Side-chain replacements in a minibinder against a Deinococcus Excalibur calcium-binding domain-containing protein

The surface covered by this 73-residue minibinder, on an Excalibur calcium-binding domain-containing protein from Deinococcus, consisted mostly of loops. It combined a patch of leucine, proline and glycine with a nearby lysine and a strand bearing arginine and histidine.

Target sequence: MRKTLFALSTLFLLPSALALPGETRAVARLHAKPDAGSAVLLTLKADTPLDIRTCTAGLKGWCQVTAQKKTGYVPRSQVYGKGNCAELIAVGLRDLQPGEASYNKSRDRDGDGKGCDKVP

Starting binder sequence: MTKEEGLEMMKPEIKNFAKNMKENAGEEMMKKWMRENPDDIADMFVDMAKSEGVEGAEELYEELKAMVLAAIS

Backbone model:
């Protein structure tokens, strides 16, 4: 009697598809809440890898990130997102201002001071 | 940390901020943006001072704003 080998691969659980790879570009604090007065969970050195889950709007916004196996909040302006503008926009890193770590000229080709302001 | 200590800590942070923006956006865009948004930038540095534990960080707003504007001169 041949046993039918049933592959247990029918449940493929994907992590959130909206996590964007990123990094810090300077020292940053990982906060428990999106508030500068909230508890600091970690101090992150420059060039620390981040998984960016979502960011709120504006220069004073916050990104929820995972760094060094901890999830918390970093000021959006201190978060560098890796990817194209469509990928950045998907996590809320849009309308980037020149003072934000994610801003650069290639993300603001029309030079209006807003990086990733258009969905490609 | 005292307000005086906080101001001294913020000086190199504001210089690095301006340097990084000049590299990423160019000098003309940096100057334009910093002159047009001094209140938002000052709020960013008030929040940084709060994050560092500076007592009375909100009271530094006008001084931080002036330091930001001076950094682009």

Helix 1 of the binder lay against target Pro98, Gly99 and Tyr103, while helix 2 covered target Leu59 and Gln97 to Gly99 and reached Lys60, Ala36, His31 and Arg29. All structures and changes in binding were computed by a structure prediction model, and none was measured. Each variant was built on and compared with the reference, the best design up to that point. Replacements always refer to binder residues.

1. Thr2Ser with Phe17Tyr ranked about level with the starting design, which remained the reference. Loop position 2 had no stable contact with the target in either form. In helix 1, tyrosine rested on target Gly99 as phenylalanine had, although binder Trp33 lost its contact with that glycine.

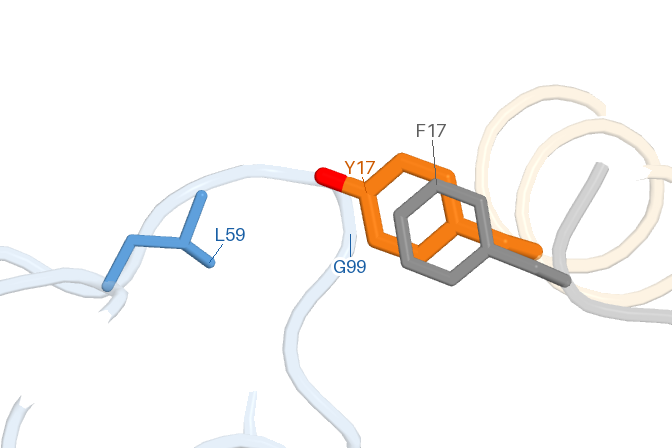
Phe17Tyr beside target Leu59 and Gly99, with the old side chain in gray, the new one in orange and target residues in blue. Throughout, dashed lines are the polar contacts of just the one model drawn; the discussion ignores those that don't recur across predictions.

2. The variant carrying Gly26Trp, Trp33Asn and Glu52Gly ranked far worse. In the reference, loop residue Gly26 grazed target Lys105, Trp33 covered target Leu59 and Gln97 to Gly99 with a hydrogen bond to Gln97, and Glu52 formed a salt bridge with target Arg29. The variant could not be placed reliably, possibly because it lacked both the broad ring and the negative charge.

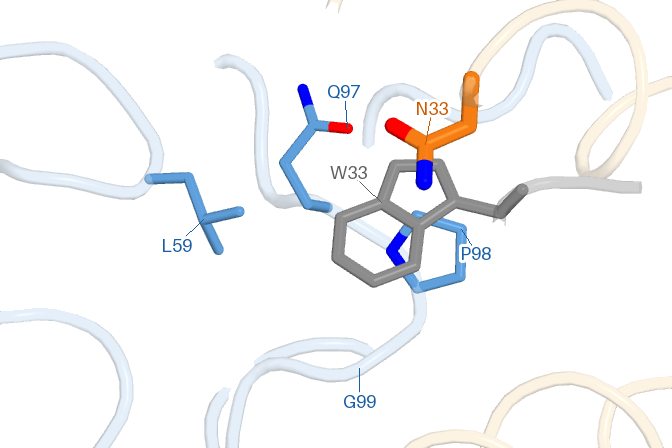
Trp33Asn with target Leu59, Gln97, Pro98 and Gly99.

3. Asn24Asp, Asp43Asn and Glu52Gln were strongly disfavored by the calculation. Asn24 in helix 1 had only brushed target Tyr103 to Lys105, whereas Asp43 and Glu52 in helix 2 had paired with target Lys60 and Arg29. No dependable complex emerged. Amides keep the size of these acids without their charge, so lost salt bridges were a plausible cause.

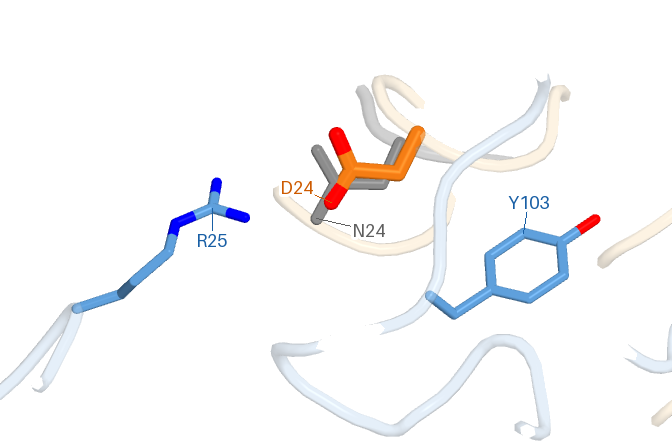
Asn24Asp near target Arg25 and Tyr103.

4. Combining Trp33Tyr with Asp43Ser gave a much poorer predicted binder. Its position on the target was uncertain. Tyrosine offers less surface than tryptophan to the patch around target Pro98, and serine cannot reproduce the salt bridge to target Lys60, so either replacement could have been responsible.

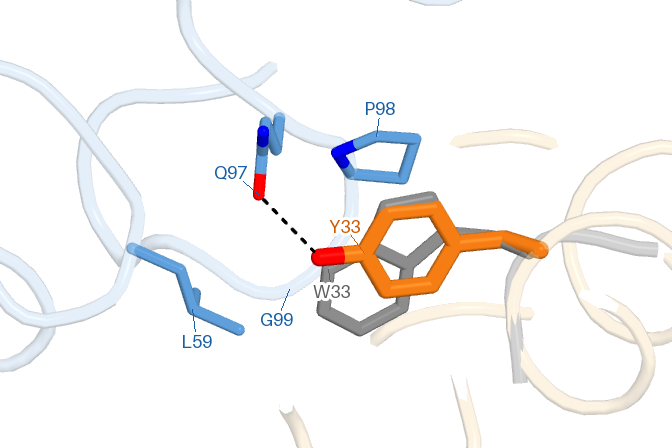
Trp33Tyr with target Leu59 and Gln97 to Gly99.

5. Trp33Gln together with Ser51Val ranked far worse. The flexible amide removed the ring that had covered target Leu59 and Pro98, and valine, further along helix 2, lacked the hydroxyl suited to hydrogen bonding with target His31. The model found no convincing arrangement from which to read new contacts.

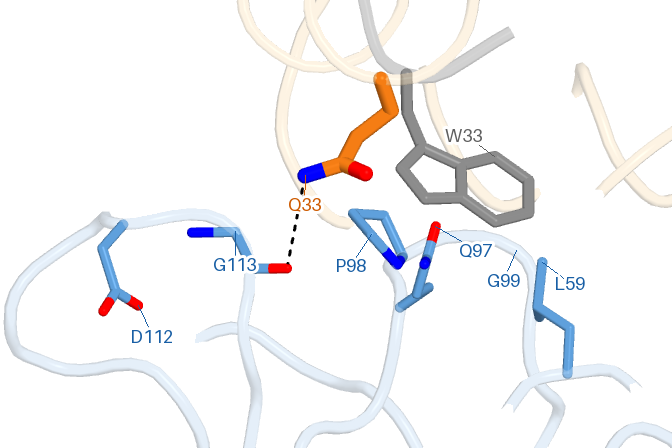
Trp33Gln among target Leu59, Gln97 to Gly99, Asp112 and Gly113.

6. Pro38Ala with Gly56Asp ranked better and became the reference. Neither position, in helix 2 and a loop respectively, engaged the target steadily before or after, but binder Asp40 gained a salt bridge to target Lys60. Removing proline may have let the helix adjust and bring Asp40 into reach, although the two replacements were not tested separately.

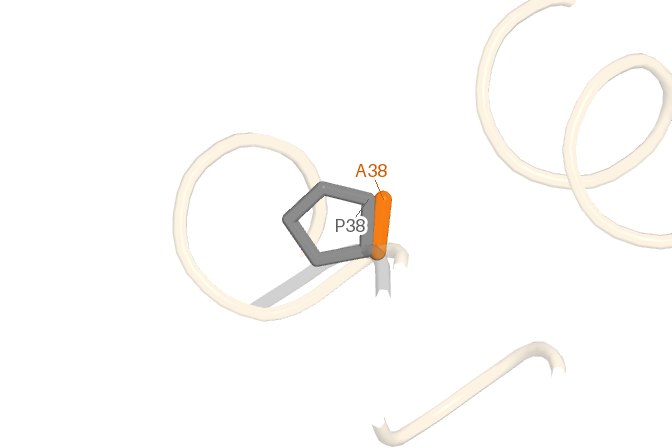
Pro38Ala, with no target residue near enough to be drawn.

7. The calculation strongly disfavored Ala25Leu, Trp33Phe and Glu52Asp in combination. Ala25 in helix 1 had sat against target Tyr103, Trp33 on the patch around target Pro98, and Glu52 opposite target Arg29. The variant had no reliable placement. Phenylalanine is smaller than tryptophan and lacks its ring NH, which may have mattered, but its effect was not isolated.

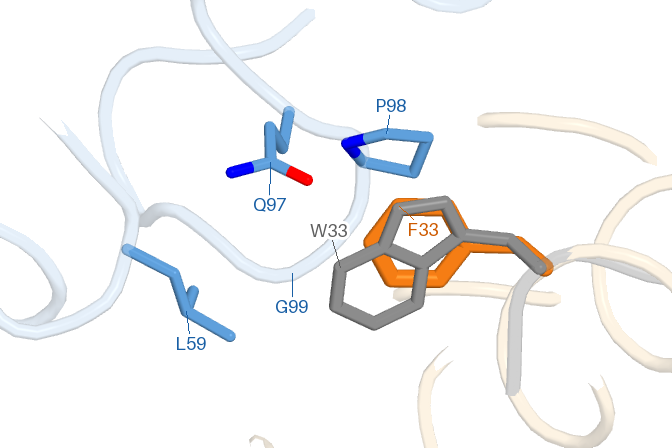
Trp33Phe, superimposed on the reference pose, with target Leu59 and Gln97 to Gly99.

8. Asp40Leu, Asp47Ser and Glu52Arg produced a far poorer predicted binder. These helix 2 acids had contacted target Lys60, Ala36 and Arg29, respectively, and the new complex was poorly defined. Removing negative charge and setting an arginine opposite target Arg29 probably conflicted with this basic surface.

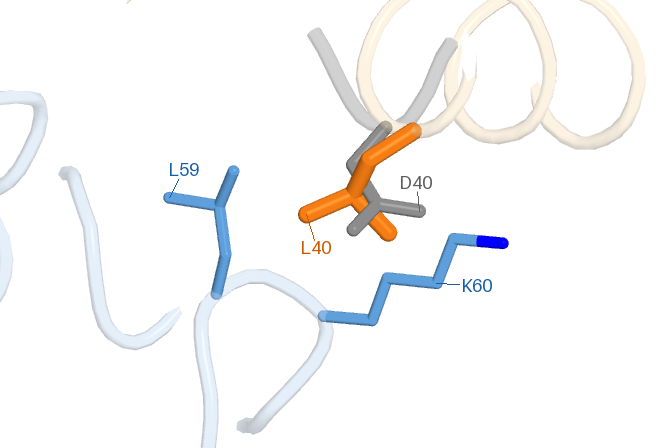
Asp40Leu beside target Leu59 and Lys60.

9. With Phe17Lys, Asn37Ala and Asp47His, the design ranked far worse. Previously, Phe17 had lain on target Gly99, Asn37 had skimmed target Gln97, and Asp47 had met target Ala36. New contacts could not be assigned with confidence. Glycine leaves its backbone open to a flat ring, so lysine may have been a poor substitute at position 17.

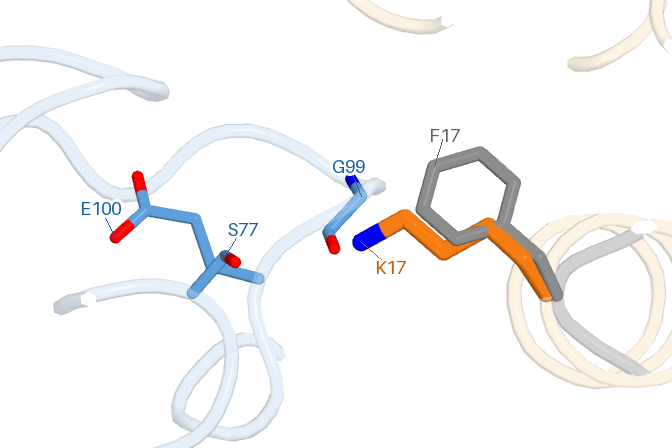
Phe17Lys, superimposed on the reference pose, with target Ser77, Gly99 and Glu100.

10. Phe17Tyr alone was favored by the calculation and was carried forward. The ring stayed against target Gly99 and gained a hydrogen bond to its backbone, presumably through the added hydroxyl. That bond had not appeared in variant 1, which included Thr2Ser and lacked Pro38Ala and Gly56Asp, so the benefit seemed to depend on the surrounding sequence.

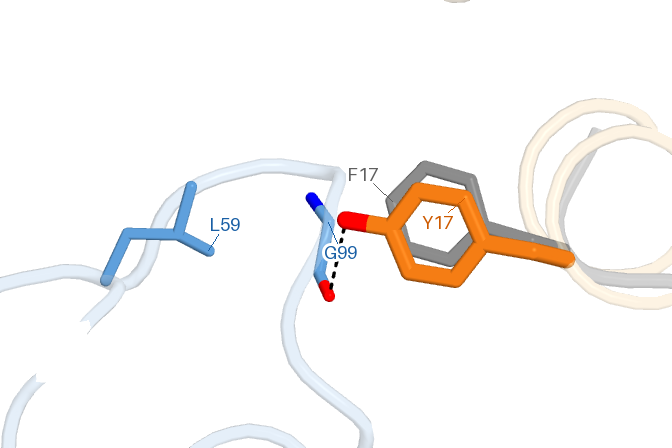
Phe17Tyr with target Leu59 and Gly99.

11. Glu52Asp left the ranking essentially unchanged, and the reference was kept. The shorter acid still formed the salt bridge with target Arg29, suggesting that length mattered little here and that this replacement alone was unlikely to explain variant 7.

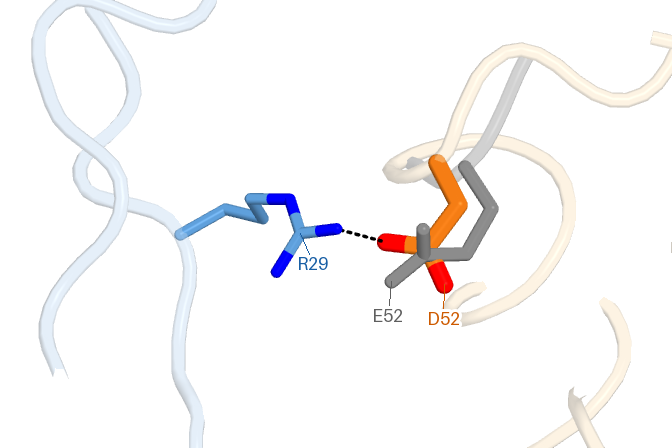
Glu52Asp opposite target Arg29.

12. Asn16Arg, Glu52Asp and Glu58Asp gave a better predicted binder, which became the reference. Asn16 in helix 1 had made no lasting contact, but the longer arginine hydrogen bonded to the backbone of target Arg25, as binder Asn20 now did too. Asp52 kept the bridge to target Arg29, and position 58 in helix 3 remained unengaged. Binder Asp40 and Ser51 gained packing against target Lys60 and Arg29. Meanwhile, binder Met29 and Lys50 left target Gly113 and Ala36, and Trp33 lost its hydrogen bond to target Gln97. The new backbone bonds were a likely source of the gain, though Asn16Arg was not tested alone.

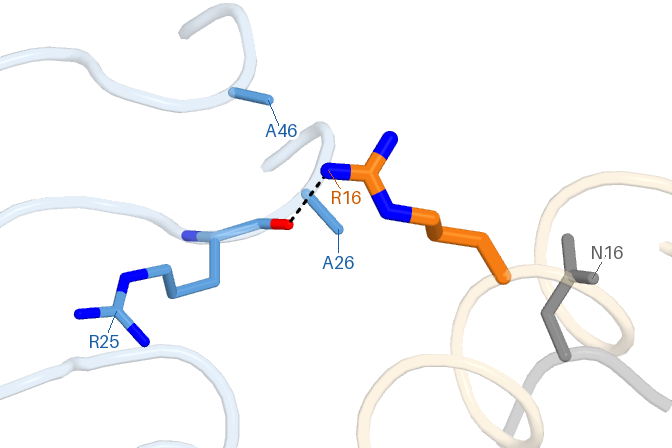
Asn16Arg with target Arg25, Ala26 and Ala46.

13. Asp40Ala ranked worse. The aspartate had packed and paired with target Lys60, whereas alanine merely grazed target Leu59. Binder Asn20 and Ser51 also lost their contacts with target Arg25 and Arg29. The Met29, Trp33 and Lys50 contacts lost in variant 12 returned without compensating, which suggested that the charge pair was valuable.

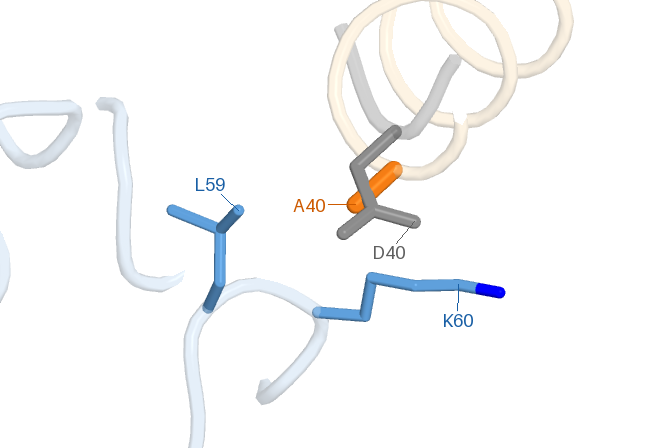
Asp40Ala beside target Leu59 and Lys60.

14. The pair Arg16Tyr and Asn20Lys was heavily disfavored by the calculation. Tyr16 retained a hydrogen bond to the backbone of target Arg25 and added packing on target Ala26, and Trp33 regained its bond to target Gln97. Lys20, however, lost the bond that asparagine had made to target Arg25. That loss may have contributed, but a cost of removing the arginine could not be excluded.

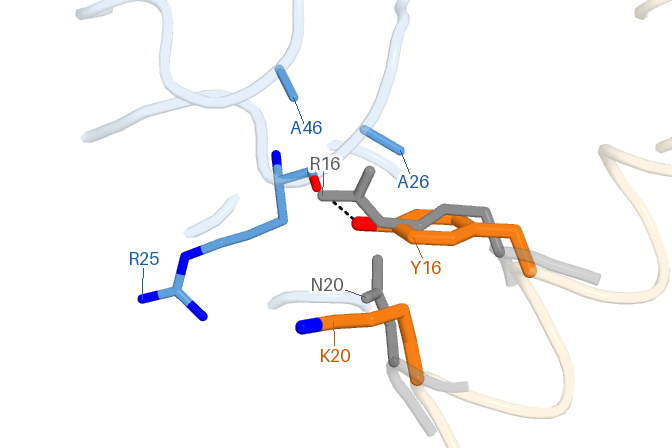
Arg16Tyr and Asn20Lys near target Arg25, Ala26 and Ala46.

15. Arg35Lys, Ala49Leu and Ser51Glu, all in helix 2, ranked far worse. Positions 35 and 49 had no persistent target contact in either design. Glu51 preserved serine's contacts with target Arg29 and His31 and added packing on His31 and Ala36. Binder Met29 and Trp33 recovered their earlier interactions, while Asn20 lost its bond to target Arg25. These contacts did not readily explain so large a decline.

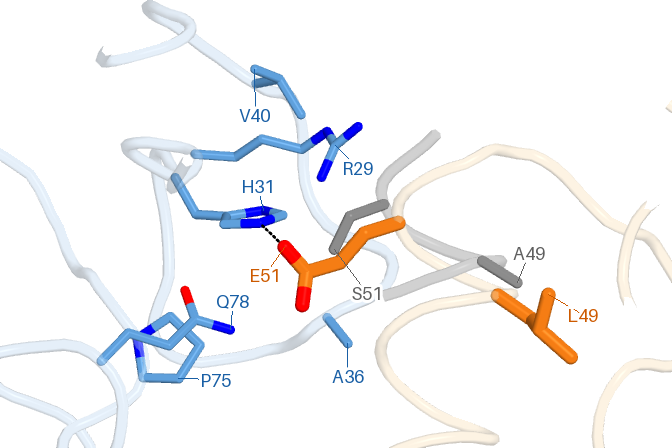
Ser51Glu and Ala49Leu with target Arg29, His31, Ala36, Val40, Pro75 and Gln78.

16. Arg16Glu with Ala25Leu yielded a much poorer predicted binder. Glutamate, which cannot donate hydrogen bonds as arginine does, lost the link to target Arg25. Leu25 reached target Pro98 as well as Tyr103, and binder Lys50 returned to target Ala36. However, binder Asn24 lost a backbone-to-backbone hydrogen bond with target Lys105, and Asp40 no longer packed against target Lys60. The bulkier leucine, also present in variant 7, may have shifted helix 1, but its effect was inseparable from the charge reversal.

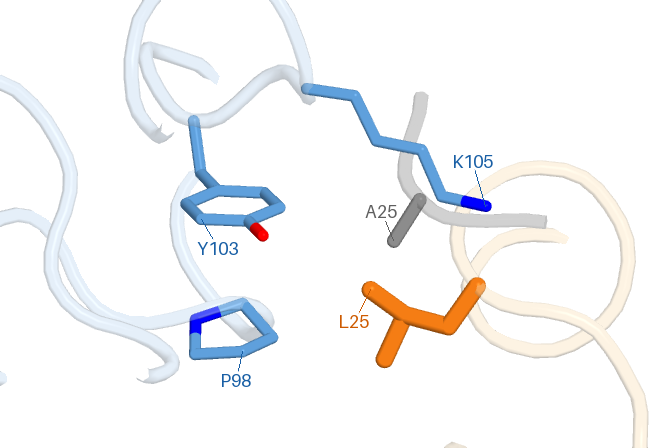
Ala25Leu with target Pro98, Tyr103 and Lys105.

The best design overall was variant 12, which ranked far better than the start. It carried Asn16Arg, Phe17Tyr, Pro38Ala, Glu52Asp, Gly56Asp and Glu58Asp, and its interface was predicted with confidence.

Final binder sequence: MTKEEGLEMMKPEIKRYAKNMKENAGEEMMKKWMRENADDIADMFVDMAKSDGVEDADELYEELKAMVLAAIS

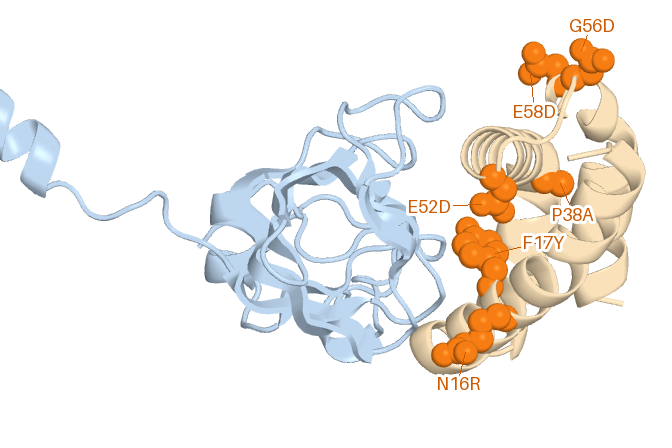
The whole final complex, with the target in pale blue, the binder in pale orange and side chains that differ from the start as orange spheres.

The predictions favored a binder that covered target Leu59 and Gln97 to Gly99 with aromatic and hydrophobic side chains: Trp33, methionines at 21, 29 and 44, and a tyrosine at 17 able to bond to the Gly99 backbone. Around this core they favored acids facing basic residues, with binder Asp40 and Asp43 at target Lys60, and binder Glu13 and either acid at 52 at target Arg29. Hydrogen-bonding side chains completed the modelled interface, with binder Arg16 and Asn20 on the backbone of target Arg25 and Ser51 on target His31. Ala38 and Asp56 were favored as a pair without contacting the target directly.

The calculation disfavored removing the acid at 40, even as a single replacement. It also disfavored every variant that replaced Trp33, removed the negative charge at 43 or 52, put glutamate at 16 or lysine at 17 or 20, or enlarged Ala25 or Ser51. Those replacements always came with others, so the case for avoiding any one of them was less certain.